We began with a 77-residue minibinder, three helices set against a bacterial DUF3990 domain-containing protein.

The target sequence: MTLYHGSNIKVNSPKLLKTQRSLDFGKGFYTTSDFEQARKWAERTARIRESGEGVVSCYEFPDSAFESLSVLRFEKADAAWLEYVTKNRRGNETVSDYDLVVGPVANDQTFPTILLYLDGYIDAQSAIRQLLPQKLKDQYTFKTEKSLSLLRFVEGRKI

The starting design: SYKARAREFKEIRRYLAAKFREYRSSGLPVQDLGVTQEDFARYLELFAEFRELLDSLEALRQAAQAFALYRAFQAAQ

The two are predicted to dock like this:
């Protein structure tokens, strides 16, 4: 399958950095199967850093790699997903037992619901009721050097 | 400019978060806090553009408080 990473520069050899911030799926190398999602990430990153023109790095990830990796997969933005995302956003990072985490990524319509839940203004049942009907893009977060070694760089596309 | 809009997002987020804290502590109706539909419309627009810059617990909390105030504002209409 083809995966994309958006940045201000081309990323030929992705690395796990100790200084990485913990996002929705914790520390790791973030990719998506949606080119437009990656293009938006690249555009924002280039503007924020005031460096580069924005680049979508394209990788081949063999489907057989899922058989050799420990994978945590969320099919939808349900209770388990919500708990995982909010735990990571609170900075409660623990040792990961997974090489790869796959699941939906929040968008402009769903992130407010996550914020309200995170700070305690709505309960989990109310948050999930708002999240489950949404059609969300996917996110593939590489957590280990083992999983990164299975990404094959194909090209960088300037945006 | 992009930097100017990103600064504006931080400023309006902090403003609405502070108004939410006033709302909770004062017992005033939300209508008496001086917040307007235009304030929330601008916040929502900037949130859609800049939400991925919310990278600290403080920024996330302020954004949540701004949305909590918006919900109270809508309920009062």
């Amino acid at each position: 399958m083809t995966l994309y990473h958006g940045s201000n520069i081309k990323v030929n050899s992705p690395k796990l950095l100790k200084t990485q911030r913990s996002l929705d799926f914790g520390k790791g190398f973030y990719t998506t199967s949606d080119f437009e999602q990656a293009r938006k990430w690249a555009e924002r990153t280039a503007r924020i850093r005031e460096s580069g023109e924005g680049v979508v790095s394209c990788y081949e990830f063999p489907d057989s790699a899922f058989e050799s990796l420990s994978v945590l997969r969320f099919e939808k933005a349900d209770a388990a997903w919500l708990e995982y995302v909010t735990k990571n956003r609170r900075g409660n990072e623990t040792v990961s037992d997974y090489d790869l985490v796959v699941g939906p990524v929040a968008n402009d319509q769903t992130f407010p619901t996550i914020l309200l839940y995170l700070d305690g203004y709505i309960d989990a049942q109310s948050a999930i009721r708002q999240l489950l009907p949404q059609k969300l893009k996917d996110q593939y977060t590489f957590k280990t050097e083992k999983s990164l070694s299975l990404l094959r760089f194909v090209e960088g596309r300037k945006i | 400019s992009y930097k100017a809009r990103a600064r504006e997002f931080k400023e309006i987020r902090r403003y609405l978060a502070a108004k939410f804290r006033e709302y909770r502590s004062s017992g005033l109706p939300v209508q008496d806090l001086g917040v307007t539909q235009e304030d929330f419309a601008r916040y929502l627009e900037l949130f859609a553009e800049f939400r991925e810059l919310l990278d600290s617990l403080e920024a996330l909390r302020q954004a949540a408080q701004a949305f909590a105030l918006y919900r109270a504002f809508q309920a009062a209409q």

The binder's first helix reached target R47, I48, E50 and Y121. Its second made salt bridges with target R44 and D108 and, together with the third, covered a hydrophobic patch around target F111, P112 and L115. Every structure here was predicted, and every effect was judged from the modelled interface rather than measured. We compared each variant with the reference, the best design up to that point.

## L53F and L60R

Binder L53 lay against target I48, while binder L60, on the third helix, nestled among target R89, F111, L115 and L118. With both replaced, predicted affinity fell sharply. No reliable complex emerged, but a charge placed among hydrophobic residues, beside another arginine, was a plausible culprit.

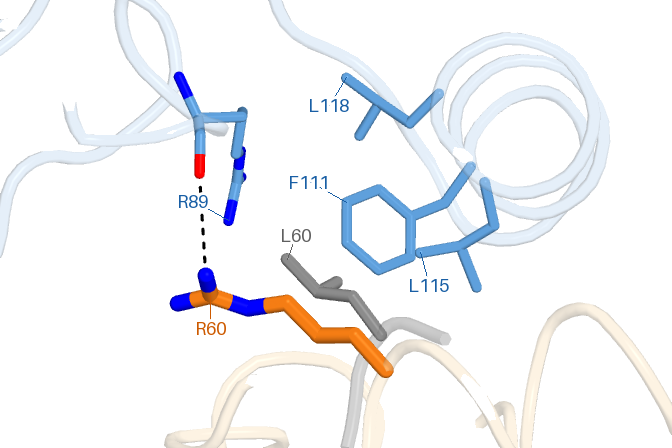
L60R beside target R89, F111, L115 and L118, with the old side chain gray, the new one orange and target residues blue. Throughout, dashed lines are the polar contacts of just the one model drawn; a bond that most other predictions lack is treated as absent in the text.

## L60T and F67Y

Here a threonine at binder position 60 came with a hydroxyl added to F67, whose ring rested on target P112, L115 and L116. The pair was predicted to be very damaging, and the binder's placement became uncertain. Either polar group may have been costly to bury.

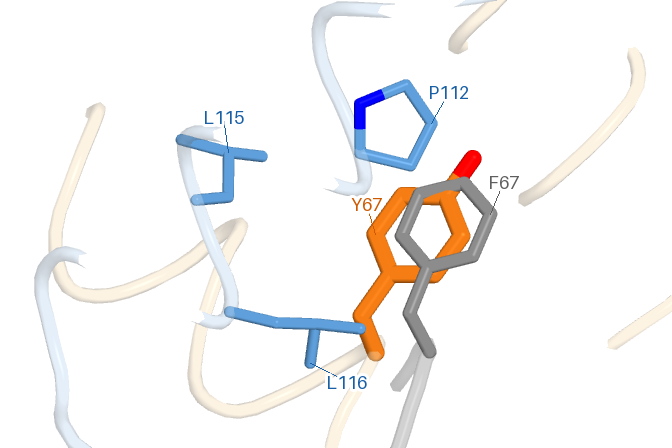
F67Y with target P112, L115 and L116.

## K3H and A48Y

Binder K3, on the first helix, formed a salt bridge with target E50, and A48, on the second, grazed target R44 and D108. This variant was predicted to bind worse. The histidine hydrogen-bonded to E50 and the tyrosine leaned on D108, so perhaps the added contact could not repay the lost charge pair.

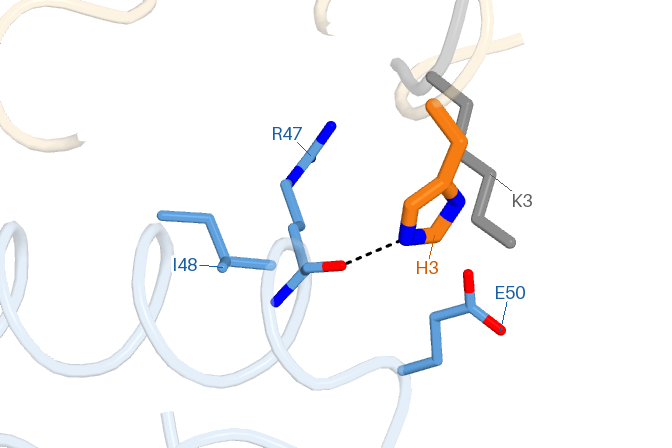
K3H near target R47, I48 and E50.

## L60V

Now consider binder L60 alone, in its niche by target F111 and L115, exchanged for valine. Predicted affinity decreased steeply, leaving no dependable pose. Valine is hydrophobic too, but shorter and branched nearer the backbone, which suggested that the site needed leucine's reach and shape. That would also fit the arginine and threonine variants.

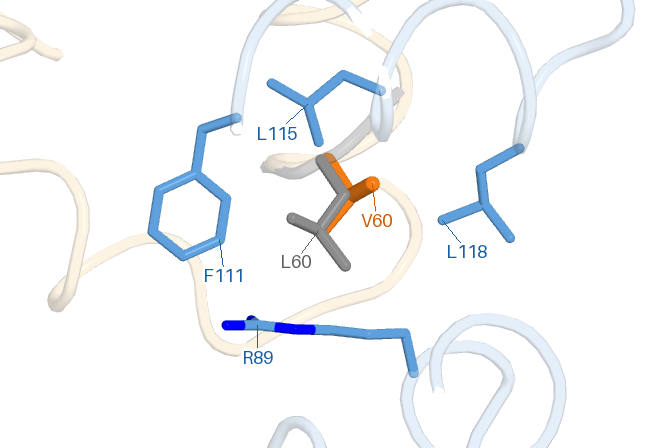
L60V among target R89, F111, L115 and L118.

## R51K and E52L

On the binder's second helix, R51 lay along target N107, D108 and F111, pairing its charge with D108, while E52 paired with target R44. Together the edits were predicted to be damaging. The lysine kept the salt bridge but lost N107; the leucine touched target W41 and R44 with no charge to offer. Either loss could have mattered.

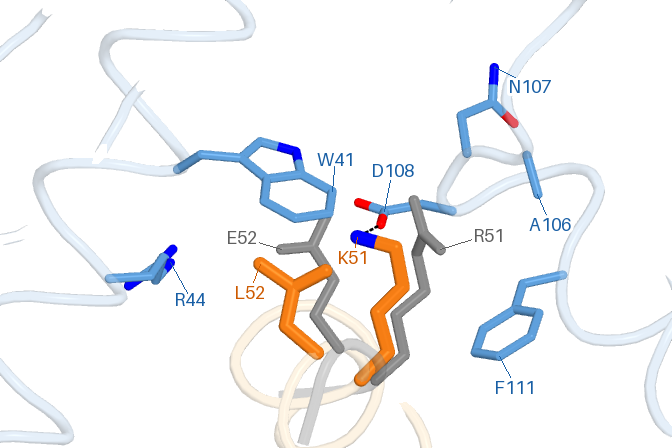
R51K and E52L with target W41, R44, A106, N107, D108 and F111.

## R61F and A64I

On the third helix, binder R61 met target D119, and A64 sat against target L115, D119 and Y121. The variant was predicted to bind far worse and could not be placed reliably. Isoleucine may have overfilled a space suited to alanine, though losing arginine beside an acid could also have hurt.

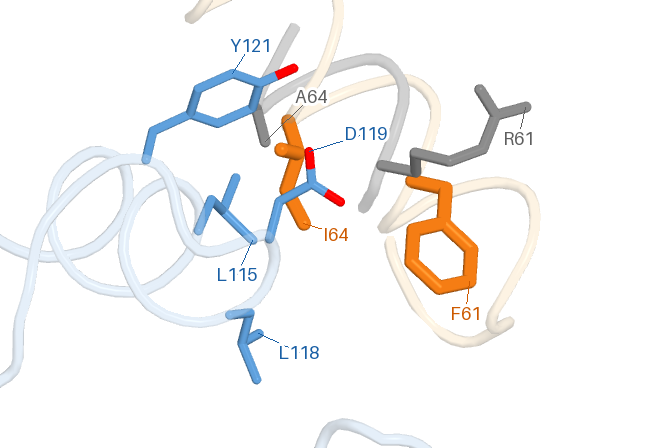
A64I and R61F beside target L115, L118, D119 and Y121.

## R24E and A68E

Both of these binder positions faced target Y121, which R24 brushed and A68 contacted directly. With two glutamates, predicted affinity fell a long way. There was no trustworthy arrangement to inspect, but charge pressed against that ring may have been unfavorable.

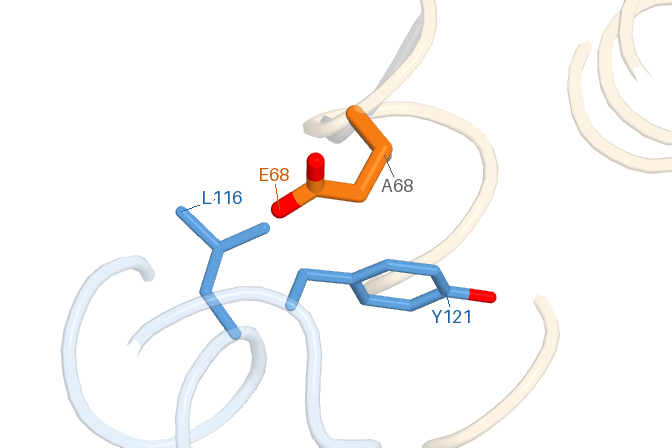
A68E, overlaid on the reference pose, with target L116 and Y121.

## A63I

Binder A63 only skimmed target L115, so what would a larger hydrophobic side chain do? It was predicted to be severely damaging, and the complex lost its defined pose. Light contact evidently did not guarantee spare room; the third helix probably needed something small here.

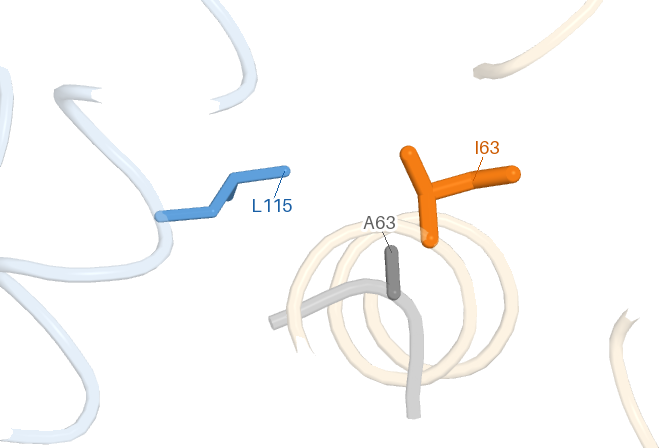
A63I next to target L115.

## E49W and R71P

Binder E49 had marginal contact with target R44, as did binder R71 with target L116 and I122. Predicted affinity decreased greatly, and no convincing complex formed. Proline disrupts helical hydrogen bonding and may have distorted the third helix, although the tryptophan's share remained unknown.

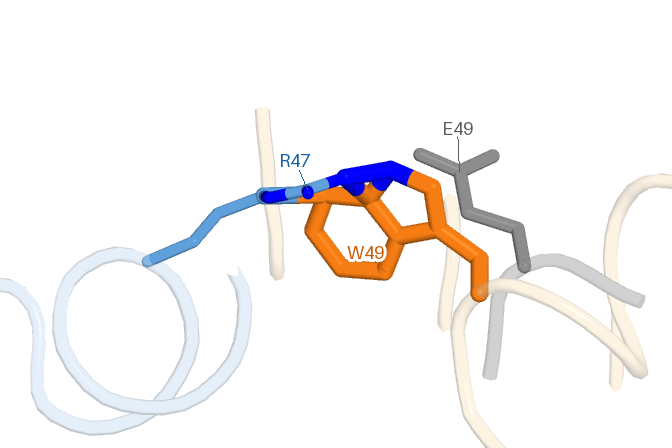
E49W near target R47.

## R51Y and D55G

This variant replaced two salt-bridging binder residues: R51, paired with target D108, and D55, in the loop after the second helix, paired with target R21. Predicted affinity rose substantially, and this became the reference.

The tyrosine retained contact with target N107, D108 and F111 and hydrogen-bonded to the D108 backbone. The glycine scarcely reached R21, while binder E52 settled against target R44. An aromatic ring with a polar tip plausibly suited this mixed surface, but glycine may also have eased the loop, so neither edit could claim the gain alone.

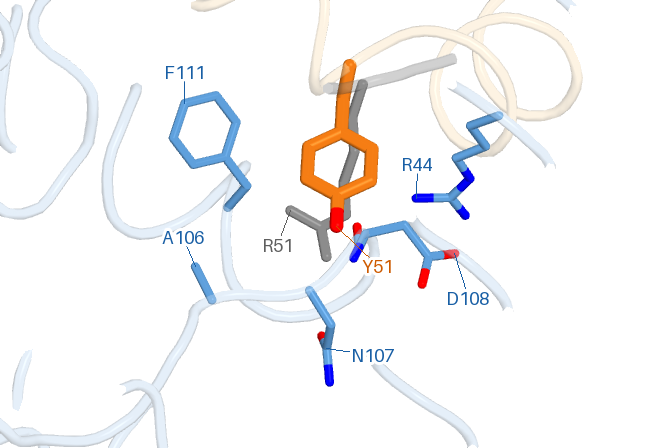
R51Y with target R44, A106, N107, D108 and F111.

## A64Q and F67Y

Binder A64 and F67 both contacted target L115, the alanine also meeting D119 and Y121, the phenylalanine P112 and L116. Against the new reference, this variant was predicted to bind much worse, with its position unresolved. Both edits added bulk and polarity to a probably snug surface, though F67Y was again not tested alone.

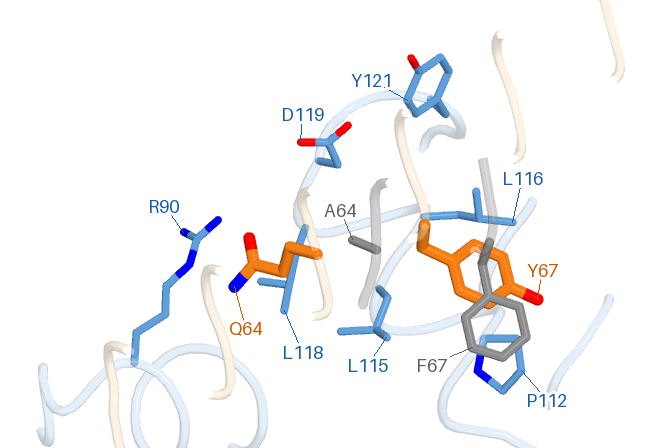
A64Q and F67Y with target R90, P112, L115, L116, L118, D119 and Y121.

## A48H and L54W

Binder A48 now rested on target D108, and loop residue L54 made a backbone hydrogen bond with target R89. Predicted affinity fell heavily. The histidine gained a hydrogen bond to D108, while the tryptophan touched target F111 and its backbone bond switched to target R21. The bulky ring may have pulled the loop from a better arrangement.

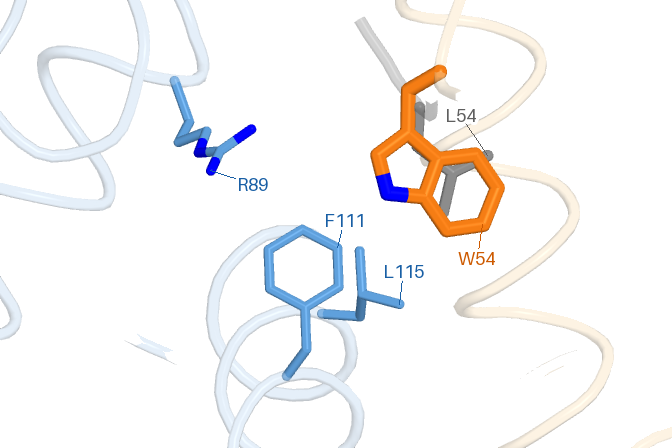
L54W beside target R89, F111 and L115.

## L53K

At the end of the second helix, binder L53 covered target I48. Lysine there was predicted to be damaging. It found no lasting partner, and although binder R71 gained a hydrogen bond to target Q130, the lost hydrophobic contact probably counted for more.

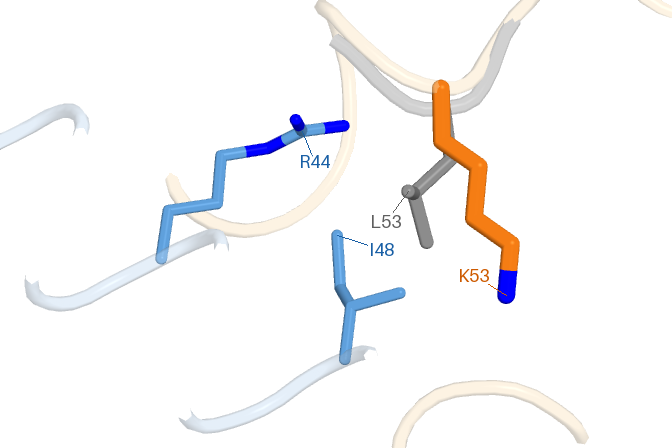
L53K with target R44 and I48.

## A6Y

Binder A6, on the first helix, had no consistent contact with the target. Tyrosine was predicted to be tolerated, with essentially no change, and was not carried forward. It found no partner either, presumably because it lay outside the interface.

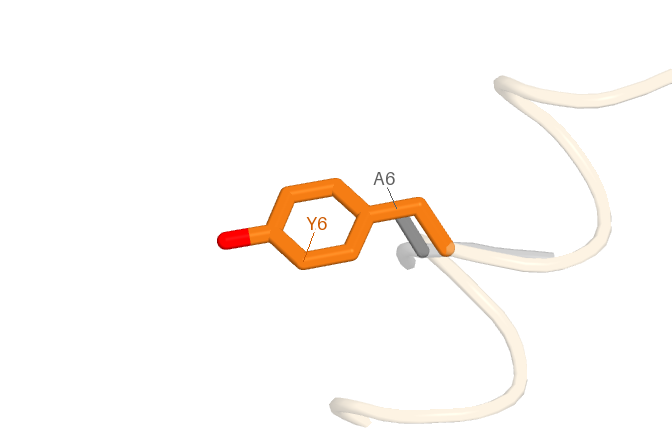
A6Y, with no target residue close enough to draw.

## S1G and Y2T

At the binder's N terminus, S1 was free of the target and Y2 leaned on target R47 and I48. Predicted affinity increased, and both edits joined the reference. The glycine stayed free and the threonine kept both neighbors. Binder F50 now reached target I48, while binder K3 lost its salt bridge with target E50. A smaller residue at position 2 may have let F50 approach, though the edits were not separated.

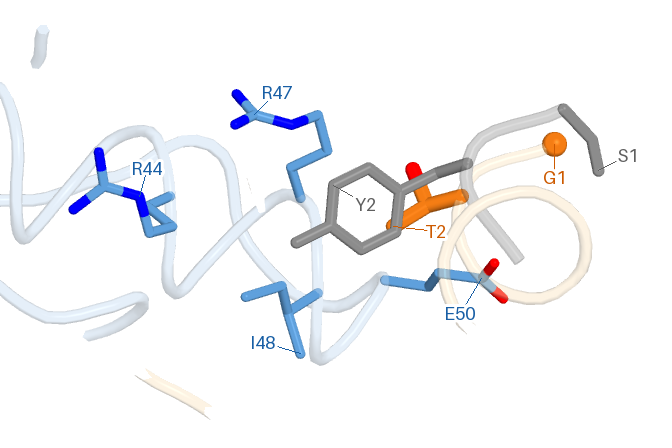
Y2T and S1G near target R44, R47, I48 and E50.

## E49Q

In this reference, binder E49 formed a salt bridge with target R47. With glutamine, similar in size but neutral, the design was predicted to bind worse. The new side chain hardly met R47, and binder R61 lost contact with target D119. Binder R5 no longer sat near the like-charged R47, but that relief apparently did not offset the missing bridge.

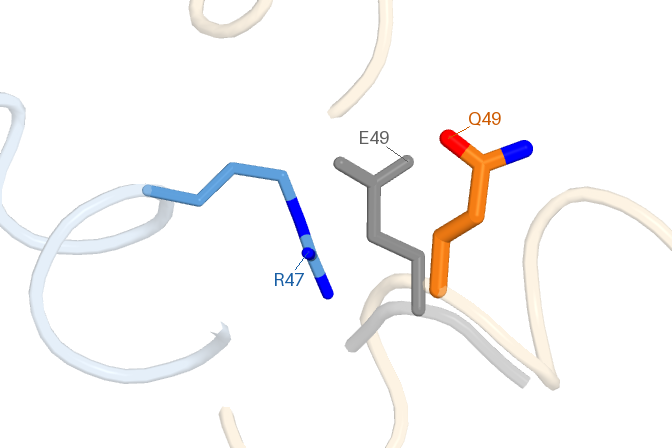
E49Q beside target R47.

## F47Y

Binder F47, on the second helix, lay across target F111, P112 and L115. On adding a hydroxyl, predicted affinity decreased. The ring kept P112 but traded F111 and L115 for target D108, and binder A48 and E52 lost packing contacts. The hydroxyl seemed to draw the ring off the hydrophobic patch.

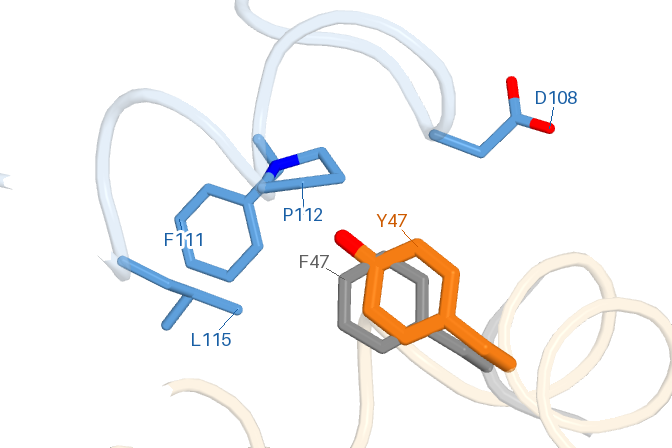
F47Y with target D108, F111, P112 and L115.

## A59E

Binder A59, early in the third helix, made no persistent target contact. Glutamate was predicted to be advantageous and entered the reference. It too stayed clear of the target; elsewhere, binder Y51 gained a hydrogen bond to target R44 as binder E52 lost its packing there. The effect was presumably indirect, and the contacts did not settle its cause.

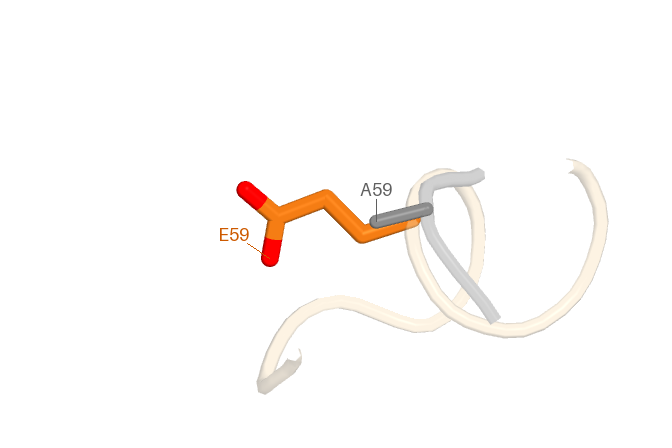
A59E, with no target residue near enough to show.

## Y51H and A63Y

Binder Y51 now engaged target R44, N107, D108 and F111, while binder A63 still just brushed target L115. This pair was predicted to be highly damaging, and no credible pose remained. Crowding at position 63 would agree with A63I, though the shorter histidine may also have given up the tyrosine's contacts.

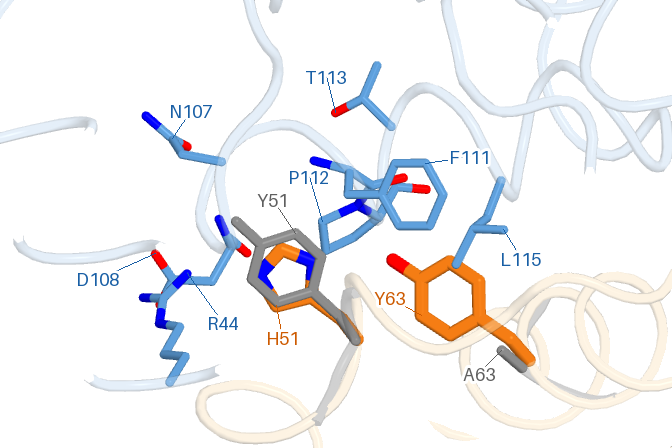
Y51H and A63Y, overlaid on the reference pose, with target R44, N107, D108, F111, P112, T113 and L115.

## The design and its target

The best design carried S1G, Y2T, R51Y, D55G and A59E. It had a confidently modelled interface and was predicted to bind far better than the start.

Its sequence: GTKARAREFKEIRRYLAAKFREYRSSGLPVQDLGVTQEDFARYLELFAEFYELLGSLEELRQAAQAFALYRAFQAAQ

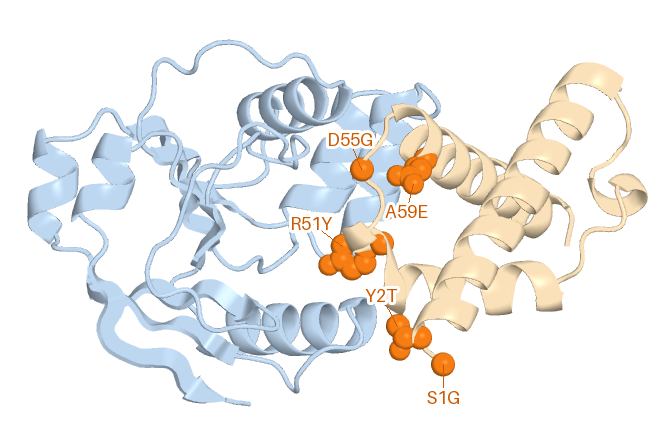
The whole final complex, with the target pale blue, the binder pale orange and side chains that differ from the start as orange spheres.

So what did this target want? The predictions favored a closely fitted hydrophobic face over target F111, P112 and L115, with phenylalanine at binder position 47, leucine at 60 and alanine at 63. Paired edits also pointed toward keeping binder F67, A64 and A68. Target I48 was best served by binder L53 and F50, alongside a smaller residue at position 2.

Around that core, they favored an acid at binder position 49 facing target R47, probably another at 52 facing target R44, tyrosine at 51 together with glycine at 55, and glutamate at 59 outside the interface. They argued against shortening binder L60, enlarging the third helix's target-facing alanines, or bringing polar groups onto the hydrophobic patch, and less certainly against tryptophan at 54 or proline within a helix.